The binder covers a patch of a Campylobacterota phosphoesterase where strands present aliphatic and aromatic side chains, bordered by loops and one edge of a helix. The target sequence, possibly a single domain of the protein, is: MNIGVISDTHDRVDFTREAVEKLKSFDIEILIHAGDIGEKVCRYLDGLDIPVIAVFGNTDSAHLLECCSRVNLQKQPYYFTIKNTTFKLMHQPYYLTPDTDIVIYGHLHKFECQKAKALFLNPGEVCAREKPRIESALLELESKNVTYIYKDLENDTWMEERVCA

The starting binder is a nanobody (VHH): QVQLQESGGGLVQAGGSLRLSCAASGRLSDDNSMGWYRQAPGKERELVATISYGGSIKYADSVRGRFTIARDNAKNTVYLQMNSLNPEDTAVYYCNAEERLPLGSIALEYWGQGTQVTVSS

Co-folded model of the target and the binder:
């Protein structure tokens, strides 16, 4: 099972569409969003043909629940299980304890991946605010392999890097 | 955030009764089921009972006729009435909820922290 992971879209529908379309080329079955979504992006995500799991970020208002009824949008921290794999999803990294198999966070606008007692993953930023990259992650559920997938906006080129080695 | 909060566990003499409650907070889809699992020391977690949002019920054979599951959909709360308890019912009882995401066969599961039930002889 392939899972797409994004964060910090900040209403950049254009960049979010590019990231999602790239992730869909890997046959993702689920998209996870670690927060700071934006109203327009949430409306875009609501129209996708794949399930979306998300948390509110610090810039998101409760009004998002009116914008995207099909997105599984919850307050952080959000604990859930898929096929016996346990997840903790948050935006702000206030709960980075290894109490689940996979811990996903955002907020920092920085791609981070570490395999320890748990897999810790920040998929970086879609909005390209801190650097000229549309960042995302491909997560293989069973193997817990992570691929860093980003578009270099200076070169208009997609790159893929297996990480967490 | 979906959280499950159990209550009603404790110590009871054989032949006695307990009523467990579990309230779900957060958003669950209407395509969900709630229920109870239990785990005795050194054993695997096993199903006790489940009830769907629509009222479909399943019991483990070991509890059929002694336990009754019910739910209040307005409160997202499930109850387990446990009658004629025996020492073999001693376990940690876990609330479980399962929901299907609208666009696929993917199920999300949620678990409570568990409540101890101890049946003395």
């Amino acid at each position: 099972m392939n899972i797409g992971v994004i964060s910090d879209t900040h209403d950049r529908v254009d960049f979010t569409r590019e990231a999602v379309e790239k992730l869909k080329s890997f046959d993702i079955e689920i998209l996870i969003h670690a927060g700071d979504i934006g109203e327009k992006v949430c409306r875009y995500l609501d129209g996708l043909d794949i399930p979306v799991i998300a948390v509110f970020g610090n810039t998101d208002s409760a009004h998002l629940l009116e914008c995207c009824s099909r997105v599984n949008l919850q307050k952080q921290p959000y604990y859930f299980t898929i096929k016996n794999t346990t997840f903790k999803l948050m935006h702000q990294p206030y709960y980075l304890t290894p109490d689940t198999d996979i811990v996903i966070y955002g907020h920092l606008h920085k791609f981070e991946c570490q395999k320890a007692k748990a897999l810790f993953l920040n998929p970086g930023e879609v909005c390209a605010r801190e650097k000229p990259r549309i960042e995302s992650a491909l997560l293989e559920l069973e193997s817990k392999n992570v691929t860093y997938i980003y578009k270099d906006l200076e070169n208009d080129t997609w790159m893929e890097e297996r990480v967490c080695a | 955030q979906v959280q499950l909060q159990e209550s009603g566990g404790g110590l009871v003499q054989a032949g006695g009764s307990l009523r467990l409650s579990c309230a779900a907070s957060g958003r669950l889809s209407d395509d969900n089921s709630m229920g109870w699992y239990r785990q005795a020391p050194g054993k695997e977690r096993e199903l006790v009972a489940t009830i769907s949002y629509g009222g479909s019920i399943k019991y483990a054979d070991s509890v059929r006729g002694r336990f009754t599951i019910a739910r209040d959909n307005a409160k997202n709360t499930v109850y387990l009435q446990m009658n004629s308890l025996n020492p073999e019912d001693t376990a940690v009882y876990y609330c479980n909820a399962e929901e299907r995401l609208p666009l696929g066969s993917i199920a999300l599961e949620y678990w409570g922290q568990g409540t101890q039930v101890t049946v003395s002889s």

All structures and binding effects described here are computed predictions, not experimental measurements. Numbering runs sequentially along each chain and follows no antibody scheme.

At the start, CDR3 residues L101, L103, I106, L108 and Y110 rest on the target, while E109 forms a main-chain hydrogen bond with target T81. R27 in CDR1 contacts target L65, L73 and Q74, and framework Q1 bonds to target Q74 and K75. Each candidate is compared with the current lead, initially this design.

If L103G is tested, it should come out behind the current lead. This CDR3 leucine lies against target D49 and R70, and with glycine the binder cannot be placed reliably. Lost packing or added loop flexibility may be responsible in this background.

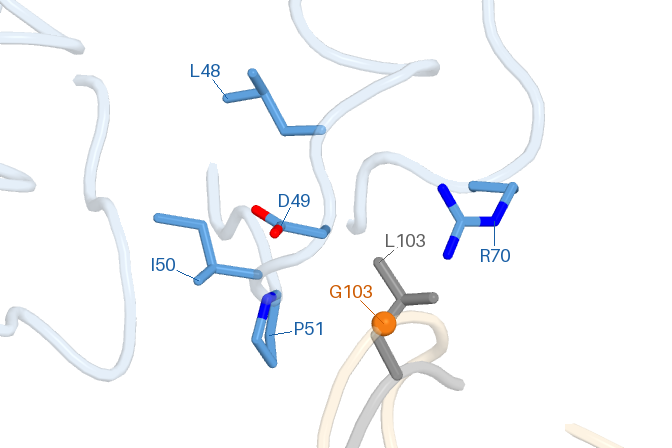
L103G is shown with the old side chain in gray, the new residue in orange and target residues, including D49 and R70, in blue. The close-ups each come from a single predicted structure, whose polar contacts are dashed; the text counts only contacts that most of the models share.

S29F/L103G/I106V/A107P improves predicted affinity and becomes the current lead. In CDR1, S29 has no stable contact, whereas F29 lies on target R70 and N72. In CDR3, G103 only grazes the target, V106 keeps target M1 and trades I30 for K83, and P107 brushes target T81 and I82 as alanine does. Binder R27 gains hydrogen bonds to the backbone of target S69 and V71, and binder P102 meets target R70. The new aromatic packing plausibly helps, but the swaps cannot be separated here.

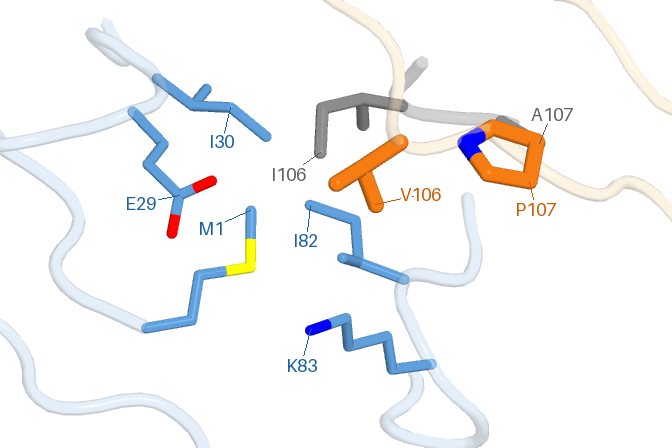
I106V and A107P are shown with target M1, I30, I82 and K83.

For R27W, modelled affinity is far lower than the current lead's. The CDR1 arginine hydrogen-bonds to the backbone of target S69 and V71, and tryptophan gives no dependable binding mode. A rigid indole probably cannot reach the carbonyls as a guanidinium group on a flexible chain does.

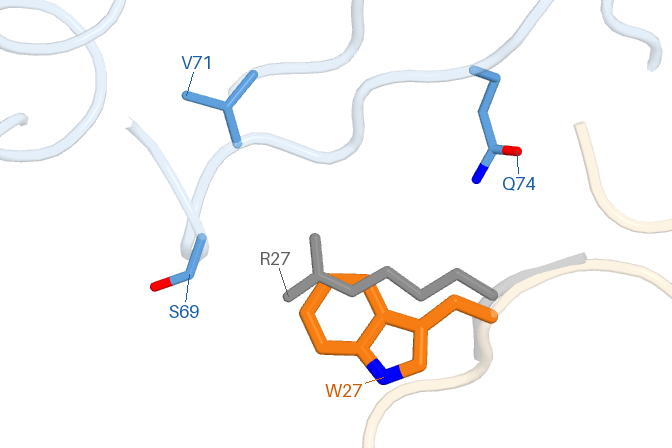
R27W is overlaid on the lead's pose beside target S69, V71 and Q74.

If tested, L28M should come out ahead, and it is carried forward. Neither side chain at this CDR1 position holds a lasting target contact, although binder Q1 gains a hydrogen bond to the backbone of target Y78. The contacts at the swapped position do not explain the gain.

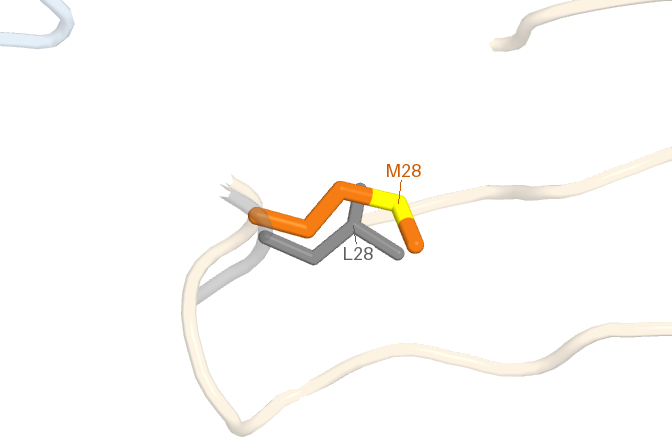
L28M is shown with no target residue near enough to draw.

With F29S/D30G/P102S/P107A, predicted affinity is greatly diminished. In CDR1, S29 gives up the ring's packing on target R70 and N72, while position 30 remains without a stable contact. In CDR3, S102 only skims target R70, where proline packs, and position 107 stays peripheral. Binder Q1 loses its bond to target Y78. New contacts from binder E99 to target N72 and binder V106 to target I30 evidently do not compensate.

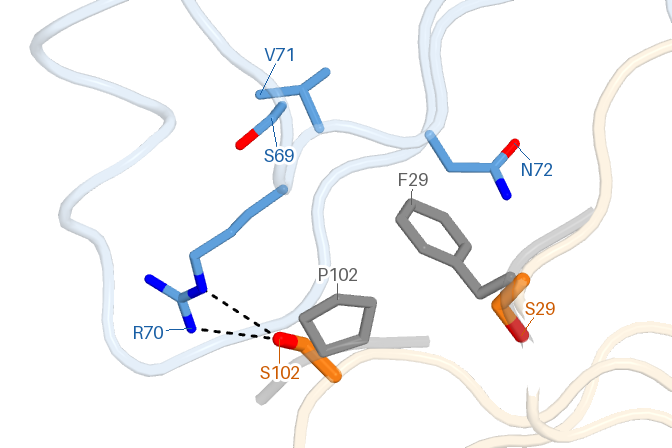
P102S and F29S are shown with target S69, R70, V71 and N72.

Y110K has higher computed affinity and becomes the current lead. The CDR3 tyrosine hydrogen-bonds to target Y78 and packs against Y78 and F80; lysine keeps only the Y78 packing. Binder Q3 now meets that ring too, and binder R27 gains packing and a backbone hydrogen bond at target L65. Meanwhile, binder Q1 loses its bonds to target Q74 and Y78, and binder L108 leaves target I53. Lysine can pair well with an aromatic ring, though the benefit may come from the wider rearrangement.

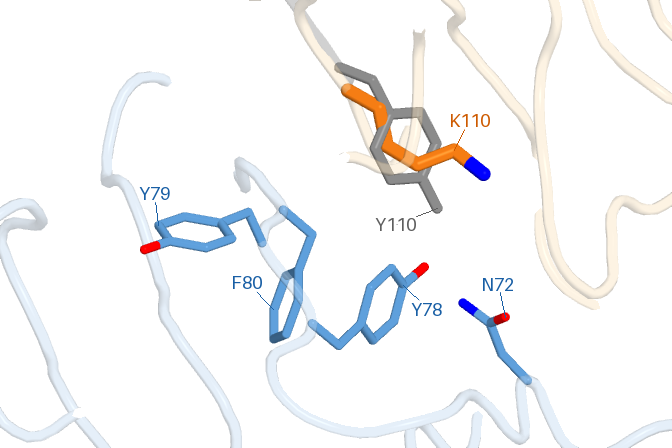
Y110K is shown with target N72, Y78, Y79 and F80.

If L101G is tested, it should fall far behind the current lead. The CDR3 leucine covers target P51, I53 and N72, and the glycine candidate has no well-defined placement. Removing the side chain probably uncovers this largely nonpolar patch and loosens the loop.

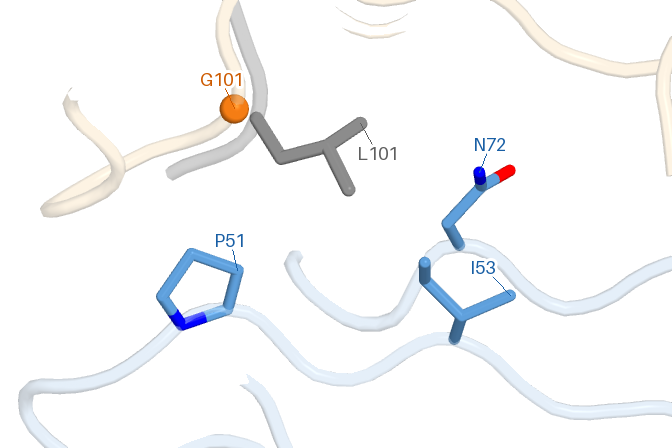
L101G is overlaid on the lead's pose beside target P51, I53 and N72.

L108N sharply diminishes predicted affinity. This CDR3 leucine sits against target F80 and I82, whereas asparagine leaves the complex uncertain. The side chains are similar in size, which suggests that a polar amide is a poor partner for these hydrophobic residues.

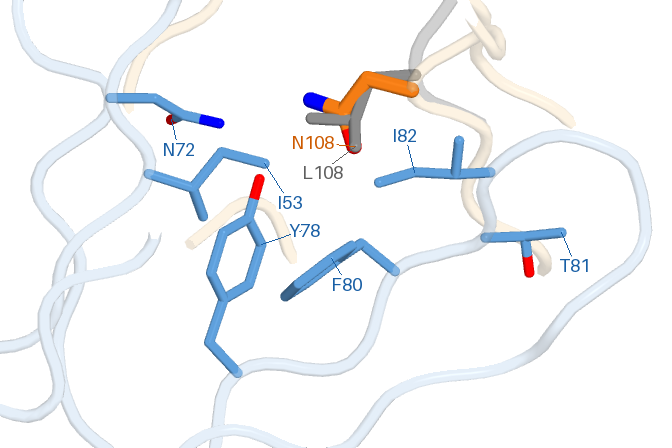
L108N is overlaid on the lead's pose near target I53, F80 and I82.

For F29L, expected affinity is far lower. The CDR1 ring spans target R70, V71 and N72 in the current lead, and leucine yields no reliable pose. Hydrophobicity alone seems insufficient where a flat ring can lie along the target chain.

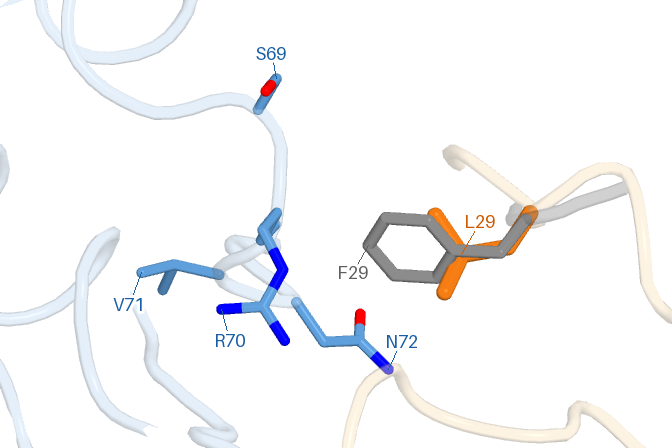
F29L is shown with target S69, R70, V71 and N72.

If tested, R27F should trail the current lead by a wide margin. Binder R27 now hydrogen-bonds to the backbone of target L65, C68 and V71, rests against L65 and S69, and bonds through its own backbone to Q74. The phenylalanine candidate cannot be positioned with confidence, plausibly because its ring offers the carbonyls no donor.

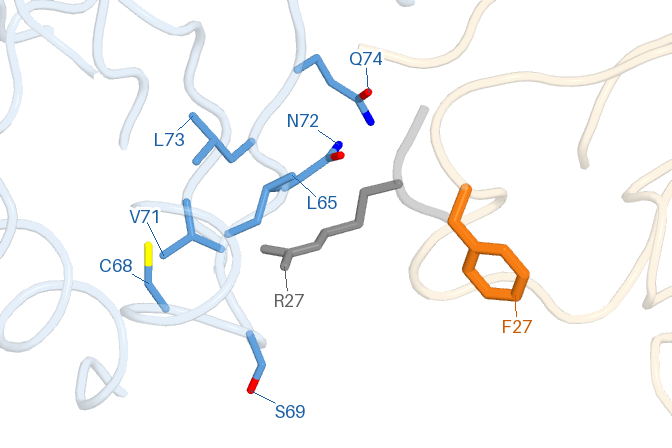
R27F is overlaid on the lead's pose near target L65, C68, S69 and V71.

With P102D, modelled affinity drops steeply. The CDR3 proline leans on target R70, and although aspartate could in principle form a salt bridge there, no convincing complex emerges. Proline may hold the loop in shape, or a charge may be costly so near the nonpolar contacts of binder L101.

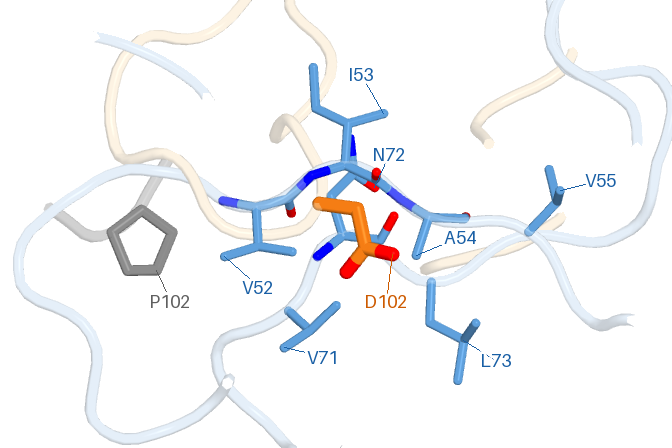
P102D is overlaid on the lead's pose near target I53, V71 and N72.

G26T/L101Y/V106Y/K110M has far lower predicted affinity. In the lead, G26 of CDR1 grazes target Q74. In CDR3, L101 covers target P51, I53 and N72, V106 meets target M1 and K83, and K110 lies on target Y78. The candidate has no settled pose. The bulkier tyrosines may crowd the interface, but no single swap can be blamed.

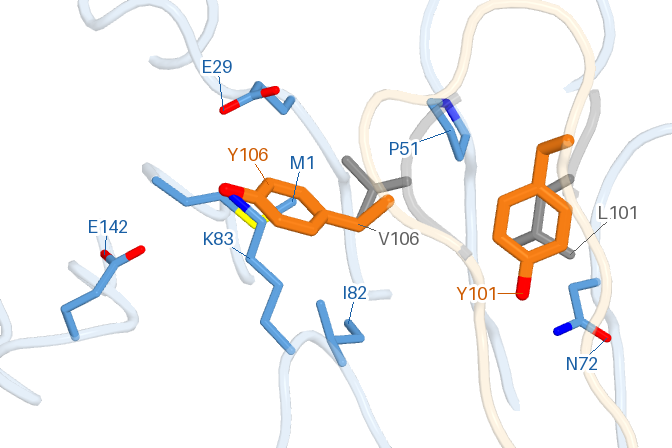
L101Y and V106Y are overlaid on the lead's pose near target M1, P51, N72 and K83.

If F29S is tested alone, it should come out far behind. Serine loses the packing on target R70, V71 and N72. Binder R27 also loses its bonds to target L65 and C68 and its contact with S69, while binder Q3 gains a bond to the backbone of target Y79. The phenyl ring thus appears both to cover the target and to steady the nearby arginine.

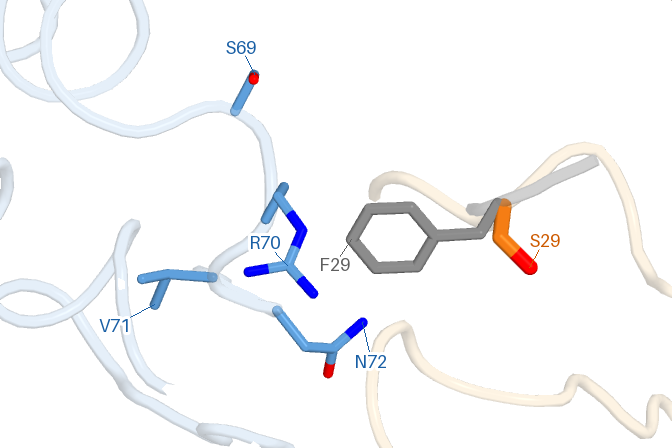
F29S is shown with target S69, R70, V71 and N72.

F29W diminishes predicted affinity. Tryptophan still lies on target R70, V71 and N72, and binder Q3 gains a bond to the backbone of target Y79, but binder R27 no longer packs against target L65. The penalty is smaller than for leucine or serine, consistent with a site that prefers an aromatic ring of phenylalanine's size.

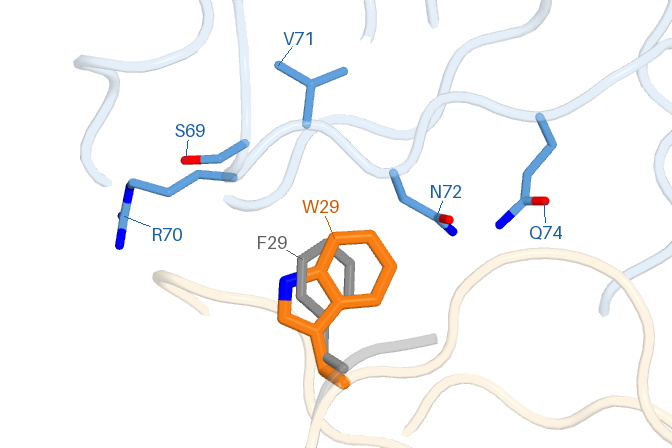
F29W is shown with target R70, V71, N72 and Q74.

For M28L/D31N/P107V/K110Y, computed affinity is far lower. In the lead, M28 and D31 of CDR1 make no persistent contact, while in CDR3, P107 brushes target T81 and I82 and K110 rests on target Y78. The candidate's placement is uncertain. It reverses two previously favorable swaps, which may contribute, but the effects of the others are unresolved.

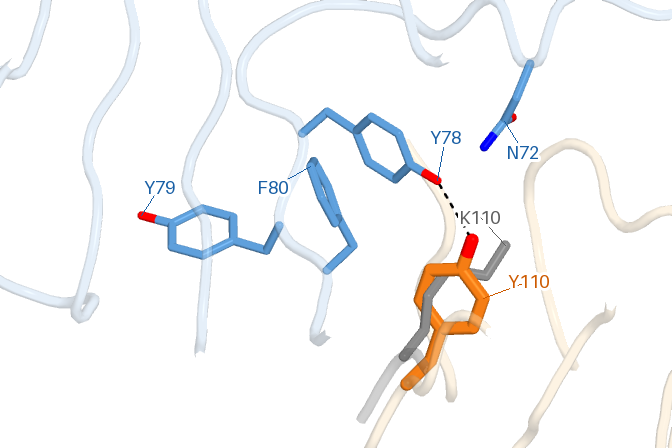
K110Y is shown with target N72, Y78, Y79 and F80.

If tested, E99M/P102V/L108N/E109N should lag far behind. In the lead's CDR3, E99 lightly touches target N72 and Y78, P102 meets target R70, L108 covers target F80 and I82, and E109 pairs backbones with target T81. No reliable pose results from the swaps. L108N is strongly unfavorable alone and could suffice, so little follows about the rest.

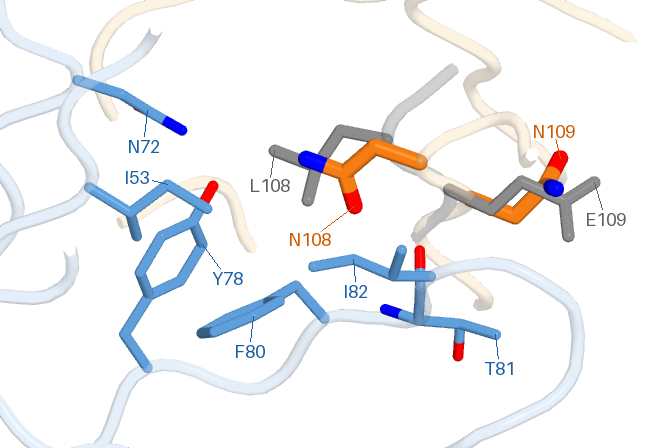
L108N and E109N are overlaid on the lead's pose near target F80, T81 and I82.

With R27Y, expected affinity is greatly reduced. The arginine's bonds to the backbone of target L65, C68 and V71 give way to an ill-defined complex. Tyrosine's hydroxyl apparently cannot replace the spread of donors and positive charge, in keeping with the other aromatic swaps here.

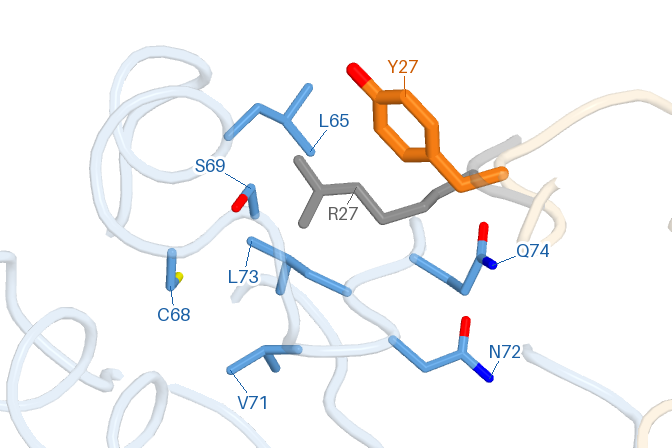
R27Y is overlaid on the lead's pose near target L65, C68, V71 and Q74.

G26S/R27P/F29M/L108G has far lower modelled affinity. Besides altering binder G26 near target Q74, it removes the arginine's hydrogen bonds, the ring on target R70, V71 and N72, and the leucine on target F80 and I82. No trustworthy pose remains, and the loss cannot be apportioned among the swaps.

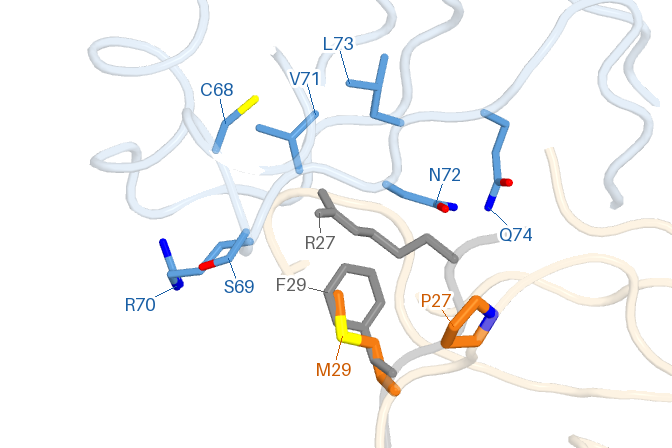
R27P and F29M are overlaid on the lead's pose near target C68, R70, V71 and N72.

The best design overall carries L28M/S29F/L103G/I106V/A107P/Y110K. It is predicted to bind far better than the starting nanobody, with a confidently modelled interface. Its sequence is: QVQLQESGGGLVQAGGSLRLSCAASGRMFDDNSMGWYRQAPGKERELVATISYGGSIKYADSVRGRFTIARDNAKNTVYLQMNSLNPEDTAVYYCNAEERLPGGSVPLEKWGQGTQVTVSS

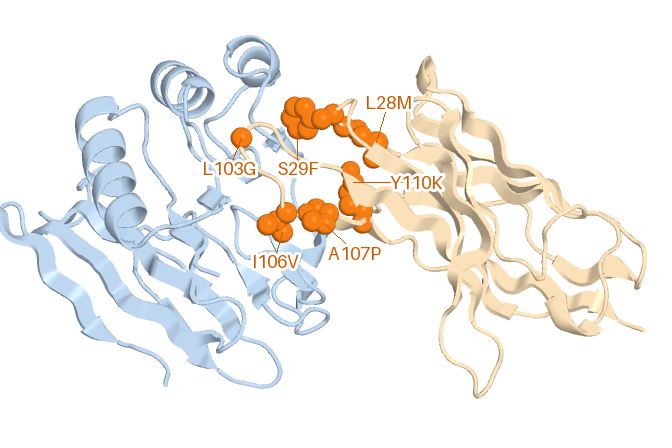
The whole final complex is shown with the target in pale blue, the binder in pale orange and side chains that differ from the start as orange spheres.

The predictions favor a binder that holds this target with both CDR1 and CDR3. In CDR1, they favor arginine at 27, donating hydrogen bonds to the backbone of target L65, C68 and V71, and phenylalanine at 29, lying across target R70, V71 and N72. Methionine is preferred to leucine at 28 despite having no steady contact. In CDR3, they favor leucine at 101 over target P51 and I53, leucine at 108 over target F80 and I82, proline at 102 beside target R70, and lysine at 110 on target Y78. Binder Q3, V106 and the E109 backbone complete the interface, although no swap isolates their contributions. The changes to avoid, by these predictions, are aromatic residues at 27, nonaromatic or larger ones at 29, loss of the side chain at 101, aspartate at 102 and a polar amide at 108.